# Mutating a nanobody against a tetratricopeptide repeat protein

The target is a tetratricopeptide repeat protein from Actinomycetes, or possibly one domain of it. Its site is mostly helical, with small alanines set among aromatic and charged side chains.

Target sequence: MRKRALDLLKGTADRRVKAATWDAYGYAHHQLGQHQQATDCYRQTLELYRHLGERFGEAETLTRLGDSHHAADETAAARDTWQRALAILDDLGHPDAVQVRTTLNTLT

Starting nanobody: QVQLQESGGGLVQAGGSLRLSCAASERIFLIISMGWFRQAPGREREFLAQIIWHGGYTYYAESVKDRTTISRDNAKNTVYLEMNNLNADDTGIYFCAATTLENLGDPGEFDYWGQGTQVTVSS

Folding the sequences together gives this model.
């Protein structure tokens, strides 16, 4: 086992790094088909972004969480999660709303 | 297991630039993040920069962020560090570090370390 590094990140920067790191763990688990582990990671990401007030990060995380639900054949959860992402993206006027809306339309 | 190999160290003139690379020996989908640290003689190891592999988000220590860039090449499993306007205080051993999906540490901690590469800034 390699030696652990000292934690040198502090405060808000530390929370942003942790959120991005949890998201990366979630993505890796999702790519391996480990959807429960991906979901658990994305919930950590989501809580950090909500605490930080990072609305775009929250929406990106909800989108990925919906993708994991969908890959796990949890269609109702996927739809609900993507709808929450879409609501944020629409409120921000963000162009990513287009893709999320398209994804939701293919479910119906 | 991930093995990290730093390169690009050596003697640099003050005011010059440092350009380091670090190649990871294995499969990149397991790499979560990579970063750079340094240790000056008689001082503790200091965080410099980190890049999150998926998404490419970067984070820098405040003391160096105005002259430091971290980047990566996904195809080569390689992370790079560029630092400009060097001075004698930048002398030290520079370490590459990584977190992988197989790490047991908390997110934002590094469990794998290279052996380091010496950088010496001459005036």
């Amino acid at each position: 086992m390699r030696k652990r590094a000292l934690d040198l990140l502090k405060g808000t920067a530390d929370r942003r790094v942790k959120a991005a790191t949890w998201d990366a763990y979630g993505y890796a688990h999702h790519q391996l088909g480990q959807h429960q582990q991906a979901t658990d990671c994305y919930r950590q990401t989501l809580e950090l972004y909500r605490h930080l007030g990072e609305r775009f990060g929250e929406a990106e995380t909800l989108t990925r969480l919906g993708d994991s639900h969908h890959a796990a054949d949890e269609t109702a959860a996927a739809r609900d999660t993507w709808q929450r992402a879409l609501a944020i993206l629409d409120d921000l006027g963000h162009p990513d709303a287009v893709q999320v809306r398209t994804t939701l339309n293919t479910l119906t | 297991q991930v093995q990290l190999q730093e390169s690009g160290g050596g003697l640099v003139q003050a005011g010059g630039s440092l350009r380091l690379s670090c190649a990871a020996s294995e499969r990149i989908f397991l790499i979560i993040s990579m970063g750079w640290f340094r240790q000056a003689p008689g001082r503790e190891r200091e965080f410099l920069a980190q890049i999150i592999w998926h998404g490419g988000y970067t984070y820098y220590a405040e003391s160096v962020k105005d002259r430091t860039t971290i980047s990566r090449d996904n195809a080569k499993n390689t992370v790079y560090l560029e630092m400009n306007n060097l001075n004698a205080d930048d002398t030290g051993i520079y370490f590459c570090a990584a977190t992988t999906l197989e790490n047991l540490g908390d997110p934002g901690e590094f469990d794998y370390w290279g052996q380091g590469t010496q950088v010496t800034v001459s005036s």

At the start, the binder's CDR1 touches target Ala24, Tyr25 and Leu32, CDR2 covers target Val17, Ala20, Ala24 and Tyr27, and CDR3 gathers around target Tyr25 and reaches the target's N-terminal stretch. Numbering is sequential along each chain, and mutated positions are always the binder's.

Structures here are computed, and so is every verdict on whether binding rises, falls or holds; nothing is measured. Each variant is made from the running best and compared with it.

## Y57F/P107T

Binder Tyr57 rests on target Ala20, and binder Pro107 on target Thr21, Trp22 and Tyr25. Predicted binding is essentially unchanged, so the starting design stays. Phe57 adds target Arg16, while Thr107 keeps only target Thr21, so gains and losses may cancel.

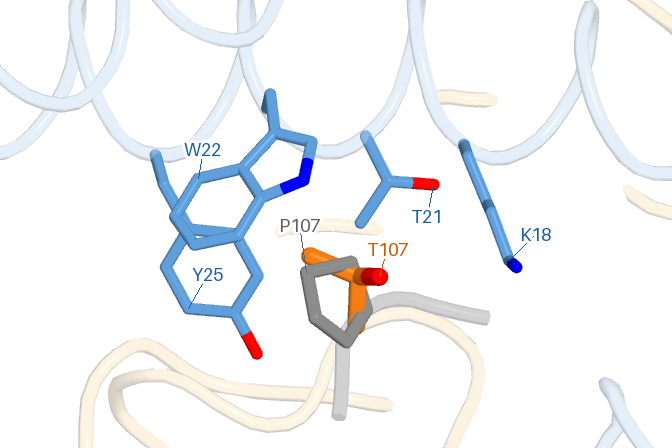
P107T near target Thr21, Trp22 and Tyr25, with the old side chain gray, the new one orange and target residues blue. These views use one predicted model apiece and draw its polar contacts as dashes; a bond that most other predictions lack is treated as absent in the text.

## N103Y/P107A

Binder Asn103 grazes target Tyr25, which binder Pro107 also contacts. The result is a large predicted loss. The variant cannot be placed reliably on the target, so contacts offer no explanation.

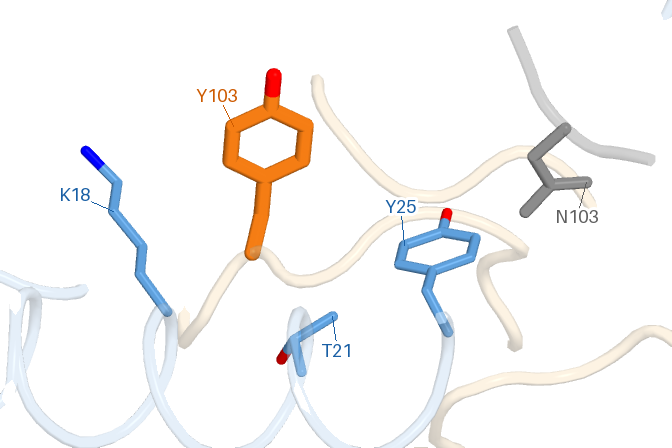
N103Y laid onto the earlier pose, near target Lys18, Thr21 and Tyr25.

## I32G/P107V

Binder Ile32 lies against target Ala24 and Tyr25, sharing the latter with binder Pro107. This variant is far inferior by the score, and its pose is uncertain. Glycine removes a hydrophobic side chain and valine may loosen the loop, but their effects cannot be separated.

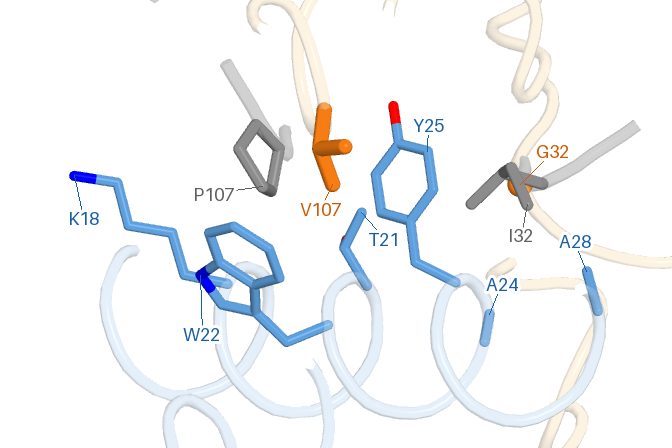
I32G/P107V laid onto the earlier pose, near target Trp22, Ala24 and Tyr25.

## G108N

Binder Gly108 lightly touches target Thr21. Mutating it brings a predicted loss. Asn108 only brushes target Arg4 and Ala5; the loop may need glycine's small size or backbone freedom.

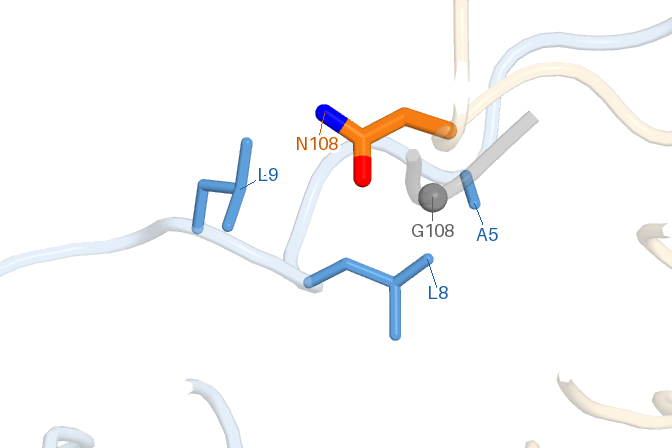
G108N near target Ala5, Leu8 and Leu9, with the old binder laid onto the new pose.

## L30I/Y112Q

Neither Leu30 nor Tyr112 of the binder has a lasting target contact. The pair gives a predicted gain and becomes the running best. Ile30 takes over from binder Phe29 against target Leu32, while Gln112 stays off the target. Better hydrophobic packing is plausible, though neither mutation is tested alone.

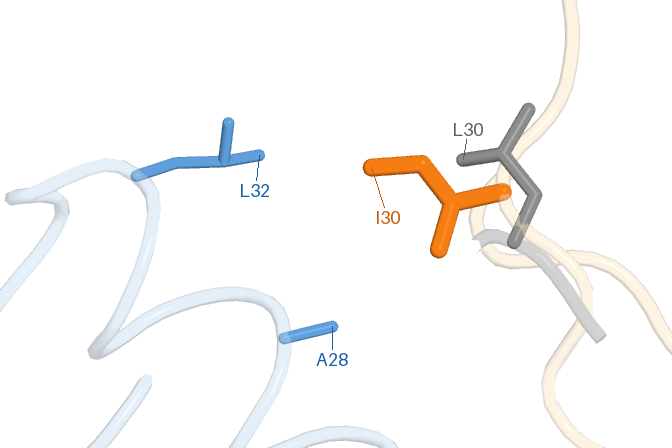
L30I beside target Ala28 and Leu32.

## G55I/P107M

Binder Gly55 has no steady partner, and binder Pro107 now sits on target Trp22 and Tyr25. The variant is superior by the score, and both mutations carry forward.

Met107 keeps those contacts, adds target Leu6, Lys18 and Thr21, and makes a backbone hydrogen bond to target Arg4. Ile55 skims target Asp23 and Arg64. Nearby, hydrogen bonds appear from binder His54 to target Asp23 and from binder Tyr57 to target Glu60. The benefit could come from either loop.

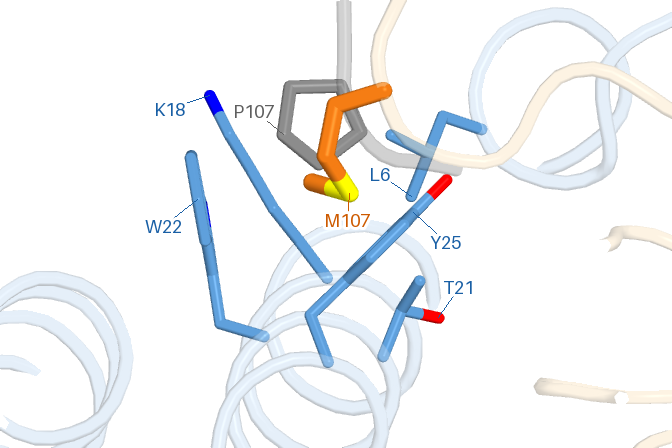
P107M among target Leu6, Lys18, Thr21, Trp22 and Tyr25.

## Y57I/F110R

Binder Tyr57 bonds to target Glu60, while binder Phe110 leans on target Arg4 and Ala5 and pairs backbones with target Lys3. A predicted loss follows. Neither new residue holds the target, the pose shifts, and binder Met107 leaves target Thr21, Trp22 and Tyr25. Isoleucine cannot replace the hydroxyl's bond, and arginine may be repelled by the target's basic N-terminus.

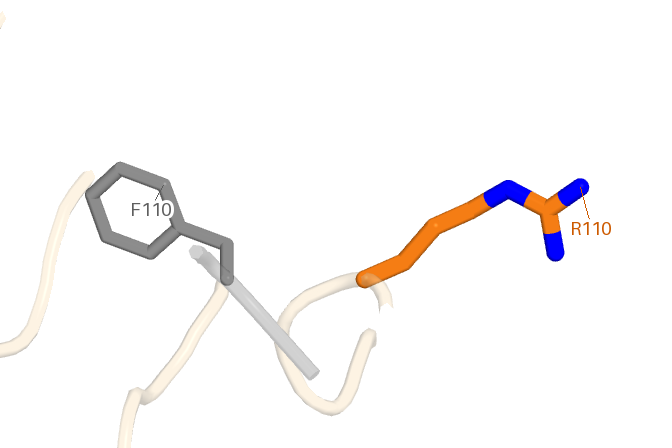
F110R, with the old binder laid onto the new pose and no target residue close enough to draw.

## H54Y/N103S

Binder His54 bonds to target Asp23 and nestles against target Ala24 and Tyr27; binder Asn103 just reaches target Tyr25. The predicted loss is large. Tyr54 retains only target Tyr27, Ser103 makes no lasting contact, and the bond to target Glu60 disappears. Tyrosine may be too long to take histidine's place.

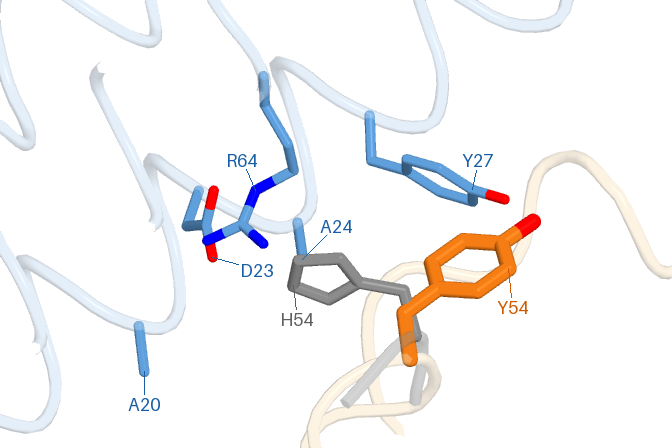
H54Y near target Asp23, Ala24 and Tyr27.

## S33A/M107P

Binder Ser33 has no regular contact, whereas binder Met107 touches target Leu6, Lys18, Thr21, Trp22 and Tyr25. The variant is about level by the score and is not adopted. Pro107 keeps target Thr21 and Trp22, and binder Asn103 replaces binder Gly108 in bonding to target Tyr25. Methionine's wider reach therefore seems dispensable here.

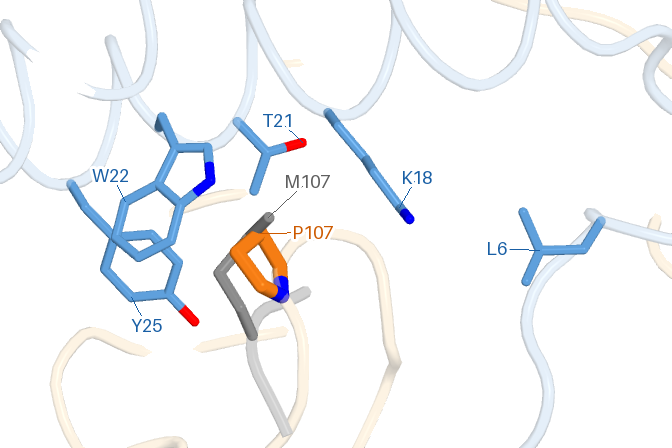
M107P near target Lys18, Thr21, Trp22 and Tyr25.

## Y57F/E109I

Binder Tyr57 hydrogen-bonds to target Glu60, and binder Glu109 lies against target Arg4. Together the mutations are inferior by the score. Phe57 settles onto target Arg16, Val17 and Ala20, binder Tyr59 loses part of that patch, and Ile109 disengages. Losing the hydroxyl, the negative charge or both may be responsible.

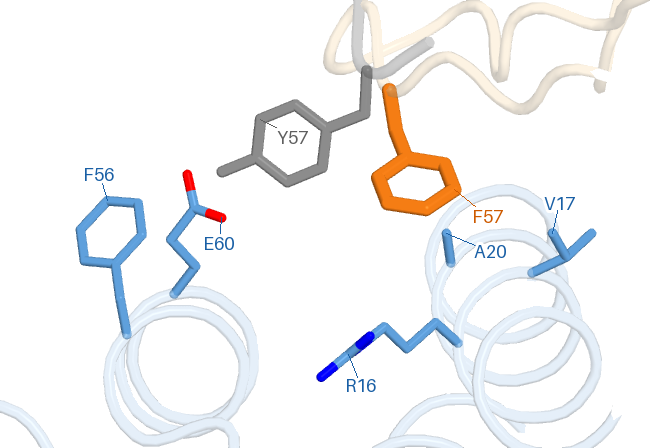
Y57F near target Arg16, Val17, Ala20 and Glu60.

## F29L/F110V

Binder Phe29 currently lacks a stable contact, while binder Phe110 meets target Lys3, Arg4 and Ala5. Predicted binding holds steady, and the running best stays. Val110 instead engages target Leu6, Asp7 and Leu8, with a backbone bond to the first. This stretch seems to accept more than one arrangement.

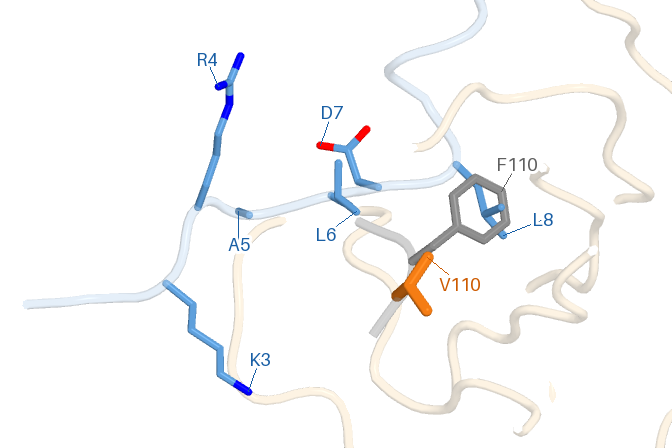
F110V alongside target Lys3 through Leu8.

## H54W

Binder His54 contacts target Asp23, Ala24 and Tyr27. This single mutation causes a large predicted loss. Trp54 keeps the latter two but loses both packing and hydrogen bonding with target Asp23, suggesting that a compact polar ring matters more than aromatic area.

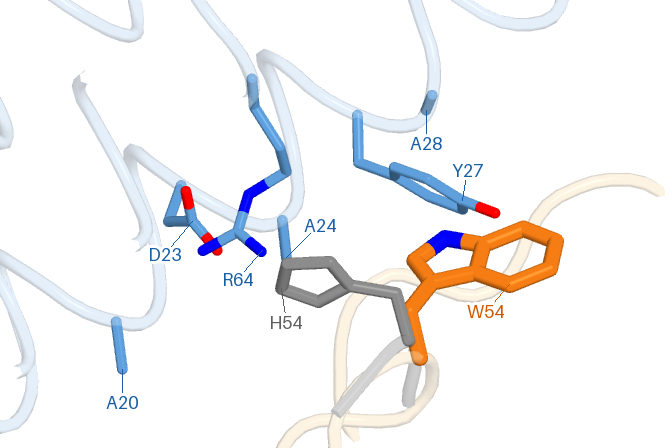
H54W near target Asp23, Ala24 and Tyr27.

## I55S

Binder Ile55 makes only glancing contact with target Asp23 and Arg64. The score is much the same, and isoleucine is retained. Ser55 has no steady contact, so bulk here appears to contribute little.

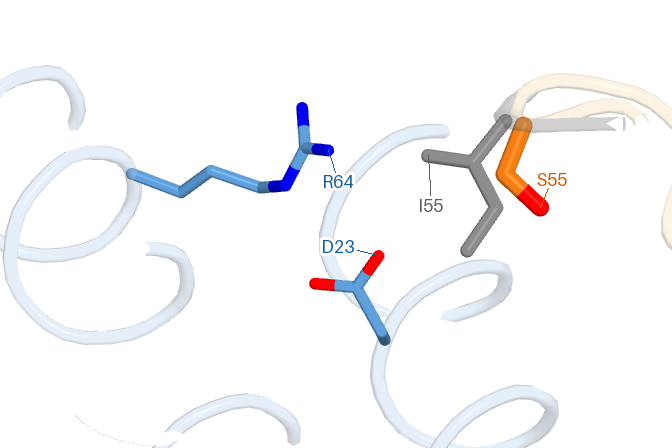
I55S near target Asp23 and Arg64.

## Y59E

Binder Tyr59 covers target Arg16, Val17 and Ala20. Glutamate is inferior by the score. It keeps only target Val17 and sits near target Asp14, while binder Tyr57 loses its bond to target Glu60. Charge repulsion and reduced packing probably both contribute.

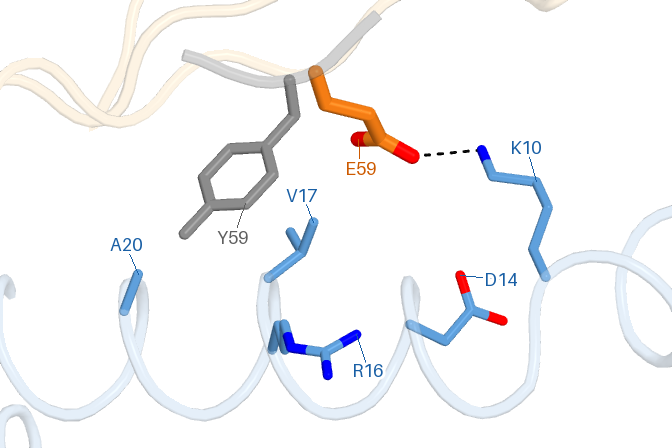
Y59E near target Asp14, Arg16, Val17 and Ala20.

## F29I/E109W

Binder Phe29 has no lasting partner, and binder Glu109 touches target Arg4. The outcome is a predicted loss. Ile29 stays unengaged, and Trp109 still meets the arginine but cannot complement its charge. CDR3 contacts also rearrange, costing binder Gly108 its bond to target Tyr25; either change could matter.

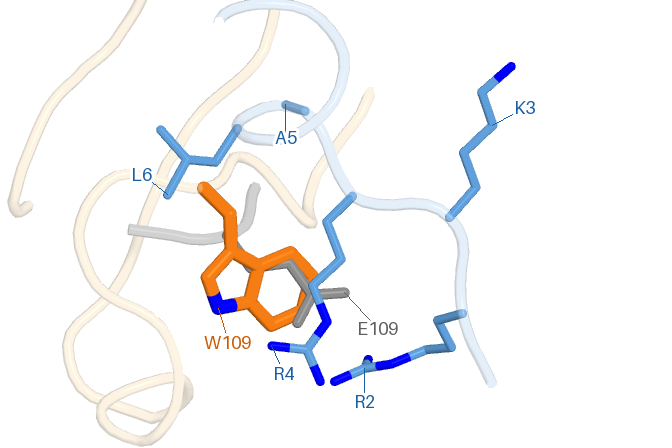
E109W alongside target Arg2 through Leu6.

## I32M

Binder Ile32 sits on target Ala24 and Tyr25. Methionine yields a predicted loss. It adds target Ala28, but binder Leu101 loses target Tyr25 and His29, as though the longer chain crowds its neighbour.

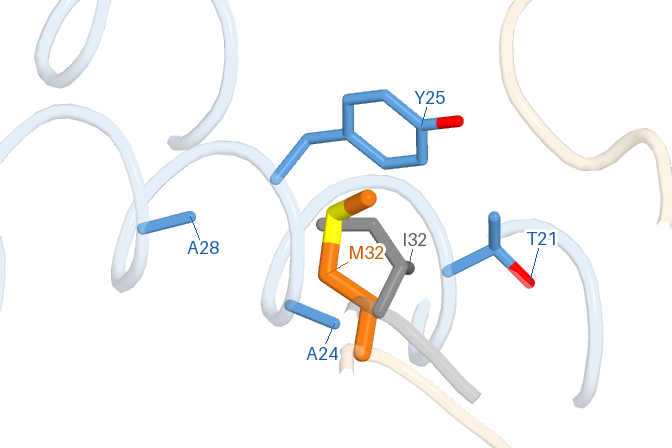
I32M near target Ala24, Tyr25 and Ala28.

## L101F

Binder Leu101 rests against target Tyr25, Ala28 and His29. The mutation delivers a predicted gain and is kept. Phe101 preserves those contacts and extends to target Leu32, probably because its ring covers more of this largely hydrophobic helix face.

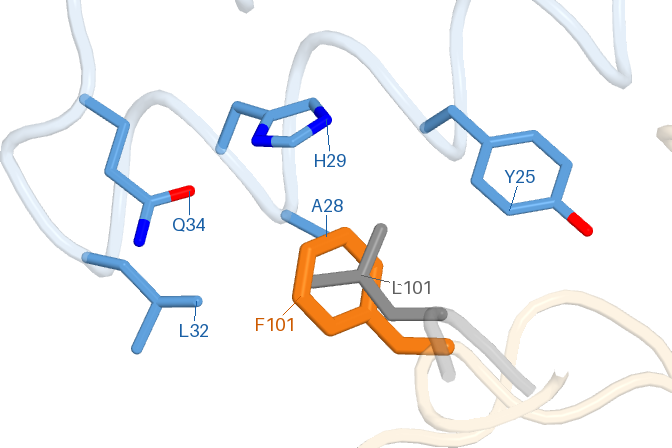
L101F near target Tyr25, Ala28, His29 and Leu32.

## The final design and what the target wants

The overall best is L30I/G55I/L101F/P107M/Y112Q, a large predicted gain over the start, with a confidently modelled interface.

Final sequence: QVQLQESGGGLVQAGGSLRLSCAASERIFIIISMGWFRQAPGREREFLAQIIWHIGYTYYAESVKDRTTISRDNAKNTVYLEMNNLNADDTGIYFCAATTFENLGDMGEFDQWGQGTQVTVSS

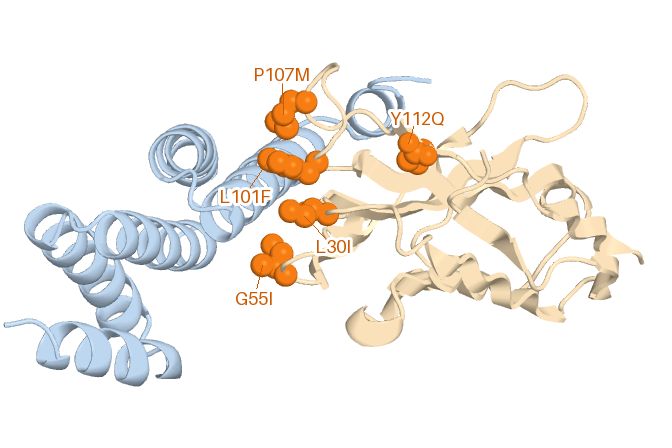
The final complex, with the target pale blue, the binder pale orange and side chains that differ from the start as orange spheres.

The predictions favor hydrophobic cover over target Ala24, Tyr25, Ala28 and Leu32, supplied by binder Ile30, Ile32 and the aromatic Phe101. Binder position 107 meets target Thr21 and Trp22 with either methionine or proline, followed by a small, flexible Gly108.

In CDR2, they favor hydrogen-bond donors facing acids: binder His54 toward target Asp23 and, less certainly, binder Tyr57 toward target Glu60. Binder Tyr59 supplies a ring over target Arg16, Val17 and Ala20, while position 55 is tolerant.

They disfavor larger rings at binder position 54, an acid at 59, methionine at 32 and asparagine at 108. Replacing binder Glu109 with a hydrophobic residue or placing arginine at 110 also looks unfavorable, although that evidence comes only from paired mutations.